The starting design is a 74-residue minibinder, built mostly of strands, modelled against a DPH-type MB domain-containing protein from Deinococcus.

Target: MNGMYQAFCEACGEELLFTEQDLREFQDGDIITCDCCHTDLEIVKTDEGLELHRHVWMTTCPKCSEEFELTEEMLQKSLAQCPHCKYKFALEWEE

Starting design: RRNYRRPFGPDDYYYRYVPIIVRDRNGNYVVRFVRARVSRRDFRRGYVDVDFEGRRYRVYYRGYHNPYRSIEIQ

In silico complex, binder last:
């Protein structure tokens, strides 16, 4: 009857409220942006409602093809290093 | 109470950075994140197609979060 669900921003702790309609409309992997801290958050639906996780950037090394997670340091420097083969490559962001 | 934003309507599409592998003028590899309009159907199909500088790329995903291959397509 009261169809409100809460989840918290992983970065700043802000409480975000969702309706039952939001839960039906959102899918796993949808991205929202927290208005408080402007962090992108990934929707993860659970049996109990939903969770919000800081969006994780994944890439594939252009040299060895191994998958890895981009760290915050790599993102800030716009320079990634493959943890498997140590190849360094630039990251460029479209505006 | 508006404490979050949807970049697009929740039932069809949203915008997301999608990584493609390109080469710079010196032949070095660069991963470029292209803002692409994507849908849930793209991820269920297993790939997202994006345009960059007049060329078209297909980026294969494992689930929603792991782009594991990028190729240039016609």

The binder's first strand runs along target Thr33, with Tyr4 against target Leu16, Phe18 and Ile32. Its third strand pairs with target residues 90 to 94, placing binder Phe33 among target Trp57, Leu70, Leu91 and Trp93. Several binder arginines meet acidic target side chains.

All structures and binding effects here come from computation, not measurement. Each variant mutates the template, the best design so far.

Problem: What do P7D, R35T, R44K and R62L do to binding?

Solution: Predicted binding is essentially unchanged. Unlike proline, loop residue Asp7 has a backbone NH, and it pairs with target Ile31. It also hydrogen-bonds to target Thr33 but sits near the like-charged Asp40. Leu62 gives up a salt bridge to target Glu67. Gains and losses may cancel, and the template stays.

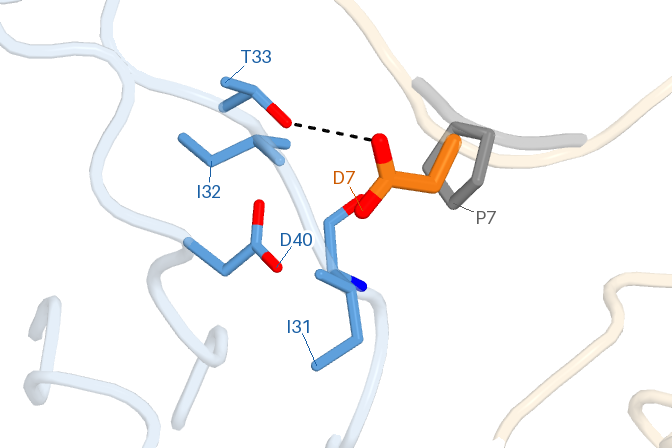
P7D beside target Ile31, Thr33 and Asp40, with the old side chain gray, the new one orange and target residues blue. Here and below, any dashes link polar atoms that lie close in one sampled model; the description keeps to bonds found in a majority of the models.

Problem: How does a variant with R1Y, Y17L, Y29V and R35Y fare?

Solution: Predicted binding is reduced. On the second strand, Leu17 still touches target Trp57 and Trp93 but cannot make tyrosine's hydrogen bond to the Glu94 backbone. On the third, the smaller Val29 no longer reaches target Tyr87. Either loss could contribute.

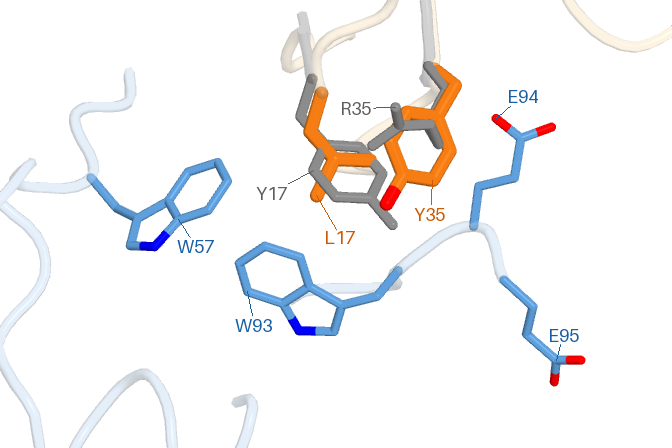
Y17L and R35Y with target Trp57, Trp93 and Glu94.

Problem: What follows from R1E, N3F, Y17L and P67E?

Solution: The modelled interface deteriorates sharply. No reliable pose emerges, so the cause is uncertain. In the template, Asn3 hydrogen-bonds to the backbone of target Glu15, which a phenylalanine side chain cannot do, and Pro67 rests on target Met58.

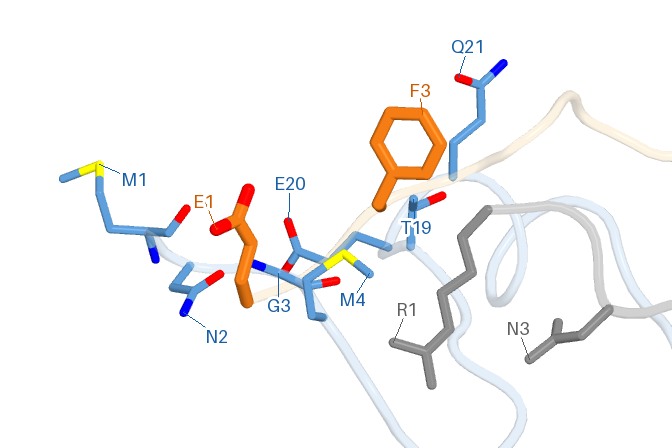
N3F and R1E laid onto the template's pose, with target Met1, Thr19, Glu20 and Gln21.

Problem: What happens with R6S, Y17Q, R40K and R44K?

Solution: The set is predicted to impair binding. Ser6 loses arginine's salt bridges to target Asp22 and Glu25, and Lys40, in the helix, loses the one to Asp30. Gln17 preserves tyrosine's contacts, so the lost charge pairs are plausible causes, though nothing isolates them.

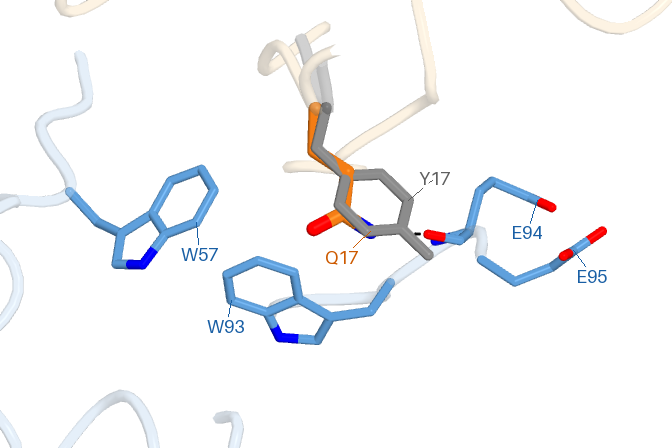
Y17Q with target Trp57, Trp93 and Glu94.

Problem: How do P10K, Y17V, R40Y and N66H affect the interface?

Solution: Predicted binding is greatly reduced. The binder has no dependable placement. The mutations remove side chains that made polar contacts with target Glu94 (Tyr17), Asp30 (Arg40) and Glu67 (Asn66), but their separate effects are unknown.

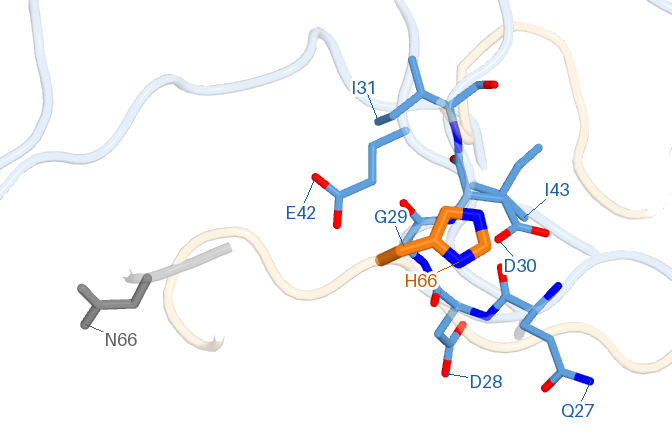
N66H laid onto the template's pose, with target Asp28, Gly29 and Glu42.

Problem: What about P7E, Y14A, R32S and R40K?

Solution: These are predicted to impair binding severely. Again the pose is unresolved. Alanine lacks the ring that Tyr14 lays on target Ile31, and serine cannot replace Arg32's salt bridge to target Glu92. Shedding positive charge may also suit this acidic surface poorly.

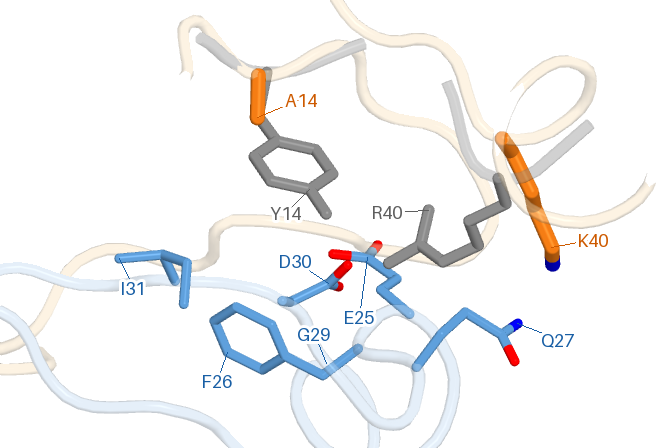
R40K and Y14A laid onto the template's pose, with target Glu25, Asp30 and Ile31.

Problem: What is the effect of P19L and G63R?

Solution: Predicted binding is improved. On the second strand, Pro19 only grazed target Met58, whereas Leu19 lies against Trp57 and Thr59. In a loop, Arg63 forms salt bridges to target Asp28 and Glu42 where glycine made no lasting contact. Added hydrophobic packing and charge pairing may both help. This variant becomes the template.

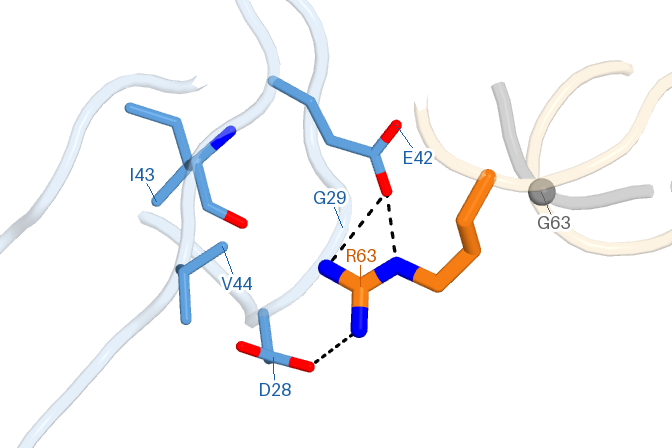
G63R with target Asp28 and Glu42.

Problem: How does the template respond to Y4F, R6L, Y17F and N66V?

Solution: The modelled interface deteriorates greatly. Both phenylalanines keep their packing but lack hydroxyls, losing hydrogen bonds to target Asp22 (position 4) and the Glu94 backbone (position 17). Leu6 drops the salt bridge to target Glu25, and Val66 loses its hold on target residues 56 to 58. Greasy side chains seem poor substitutes for these polar contacts.

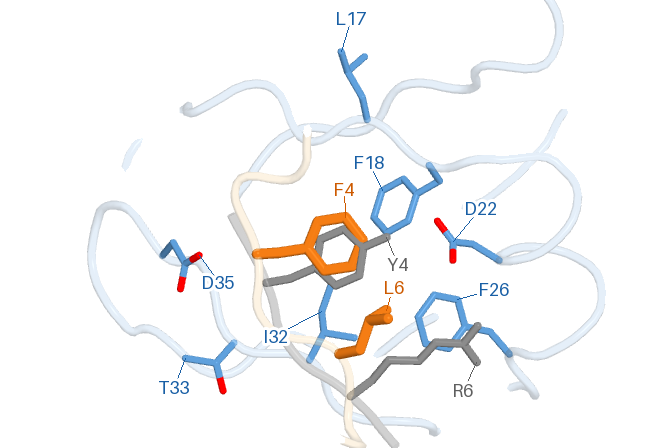
Y4F and R6L with target Phe18, Asp22, Phe26 and Ile32.

Problem: What comes of F8Y, Y17L, F33Y and R44K?

Solution: Predicted binding falls steeply. No trustworthy pose remains. The template's Phe33 sits among target Trp57, Leu75, Leu91 and Trp93, where an added hydroxyl might be unwelcome, but Tyr17 is also replaced.

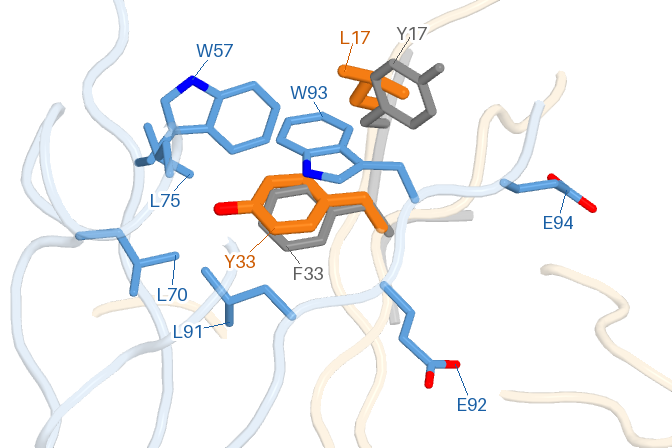
F33Y and Y17L laid onto the template's pose, with target Trp57, Leu91 and Trp93.

Problem: How do R1H, Y4V, R16Q and F43L compare with the template?

Solution: Predicted binding is reduced. Val4 retains hydrophobic contacts but forfeits the hydrogen bond to target Asp22. Neutral Gln16 loses arginine's links to target Asp40 and His55, while Leu43, in the helix, leaves target Ile31. The losses probably add up.

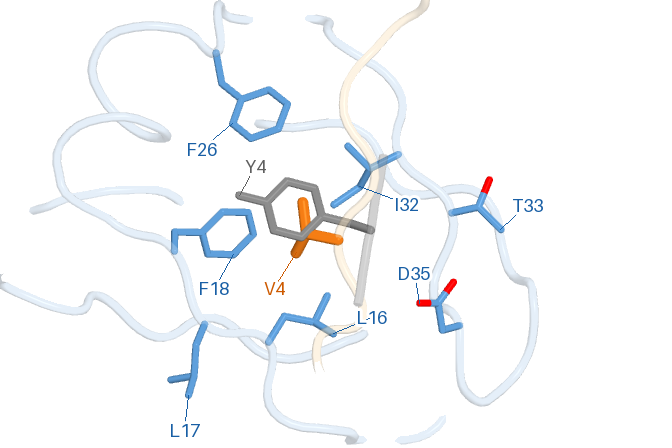
Y4V with target Leu16, Phe18, Phe26 and Ile32.

Problem: What do P7A, D12G, N28D and P67F bring?

Solution: The modelled interface improves. Ala7 packs against target Ile31 and pairs with its backbone, as Asp7 did, but without putting a negative charge near Asp40. The other three positions make no stable target contact before or after, while binder Arg2 gains backbone pairing with target Leu17. Ala7 is a plausible but unproven cause. All four mutations enter the template.

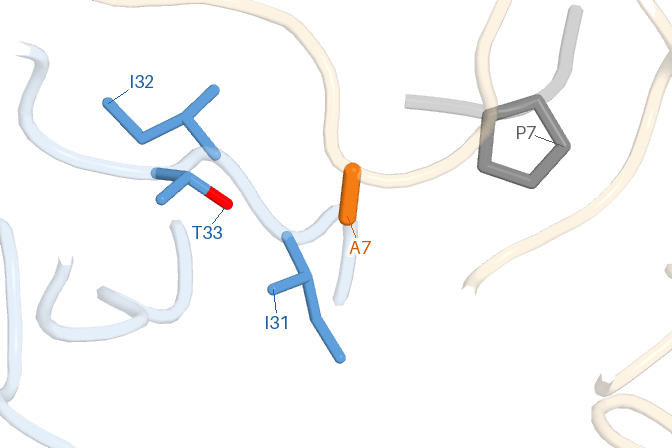
P7A with target Ile31, Ile32 and Thr33.

Problem: Where do Y4L, L19Y, R63G and Y68L lead?

Solution: They are predicted to impair binding heavily. The binder shifts. Leu4 loses target Phe18, Ile32 and Asp22, Gly63 abandons both salt bridges, and Leu68 lets go of target Thr59 and Glu67. Tyr19 keeps leucine's packing and adds a hydrogen bond, making it a less likely culprit.

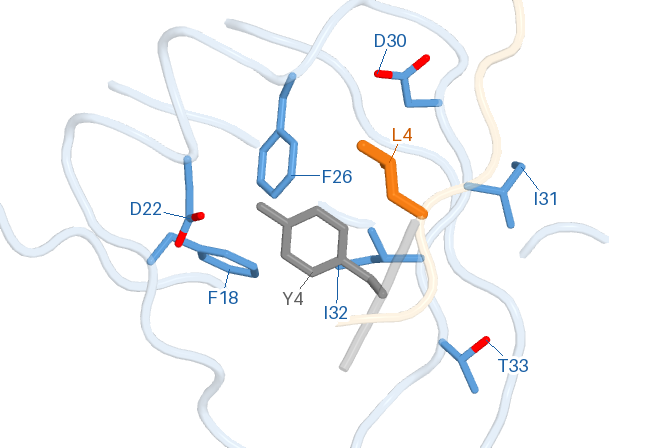
Y4L with target Phe18, Asp22, Phe26 and Asp30.

Problem: What results from A7D and Y29P?

Solution: Predicted binding is reduced. Pro29 still contacts target Pro62 and Tyr87. Asp7 hydrogen-bonds to target Thr33 but approaches Asp40, which loses contact with binder Tyr14. Repulsion may offset the new bond, although Asp7 was tolerated in the first variant and proline could strain the third strand.

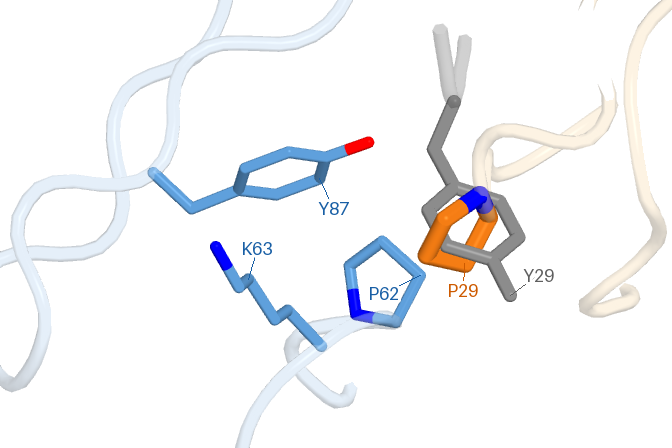
Y29P with target Pro62, Lys63 and Tyr87.

Problem: How does binding change with R6F, A7D, Y68F and R69Y?

Solution: The modelled interface deteriorates markedly. Phe6 widens its packing, but Asp7 now detaches from target Ile31. On the last strand, Phe68 loses tyrosine's contacts with target Met58, Thr59 and Glu67, and Tyr69 trades a salt bridge to Glu67 for a hydrogen bond. Both ends of the binder appear to loosen.

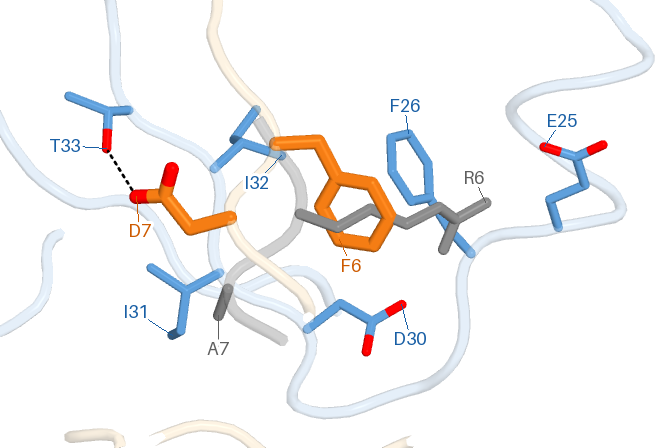
R6F and A7D with target Phe26, Asp30, Ile31 and Ile32.

Problem: What is the consequence of R2L and F33E?

Solution: Predicted binding is drastically reduced. No convincing pose is found. Glu33 would put a charge among target Trp57, Leu91 and Trp93, probably at considerable cost, and Leu2 cannot keep arginine's salt bridge to target Asp22.

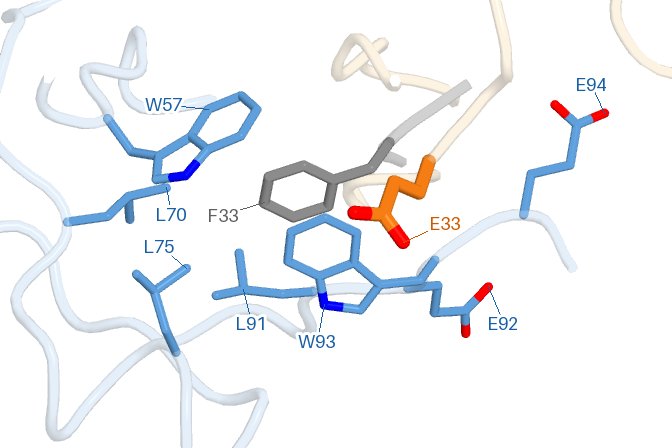
F33E laid onto the template's pose, with target Trp57, Leu91 and Trp93.

Problem: What do R32Y and V34R do on the third strand?

Solution: The pair is predicted to impair binding. Tyr32 touches target Glu92 but loses the salt bridge, while Arg34 forms one with Glu94. Elsewhere, binder Arg2 unpairs from target Leu17. The local exchange looks even, so it does not readily explain the decline.

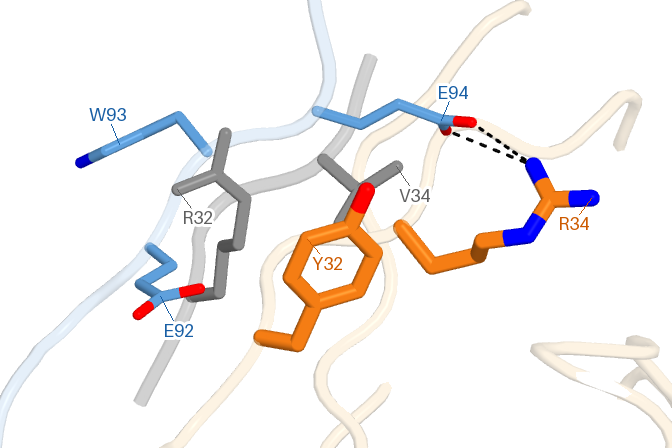
R32Y and V34R with target Glu92, Trp93 and Glu94.

The best design carries P7A, D12G, P19L, N28D, G63R and P67F. Its interface is confidently modelled, and its predicted binding is far better than at the start.

Final design: RRNYRRAFGPDGYYYRYVLIIVRDRNGDYVVRFVRARVSRRDFRRGYVDVDFEGRRYRVYYRRYHNFYRSIEIQ

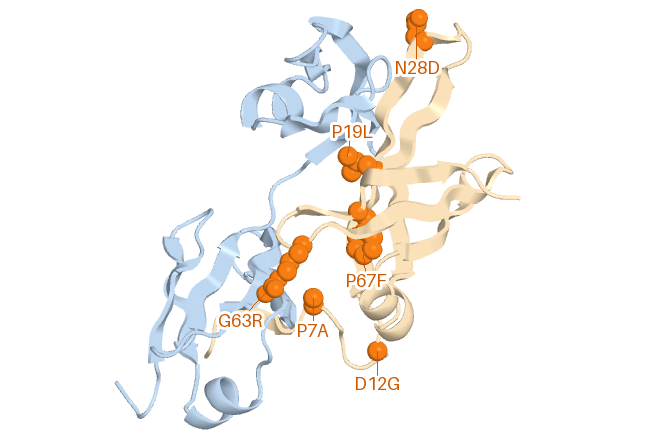
The final complex, with the target pale blue, the binder pale orange and mutated side chains as orange spheres.

The predictions favor a binder that pairs backbones with two target stretches, residues 31 to 35 and 90 to 94, with a small, uncharged Ala7 beside the first. They favor hydrophobic Leu19 and Phe33 around target Trp57, and tyrosines at binder positions 4, 17 and 68, which both pack and hydrogen-bond. Arginines at 2, 16, 32, 63 and 69 complement the target's acidic side chains.

Because mutations came in groups, these preferences are inferences. They argue against stripping those tyrosine hydroxyls, removing paired arginines, placing an acid near target Asp40, or introducing polar groups at binder position 33.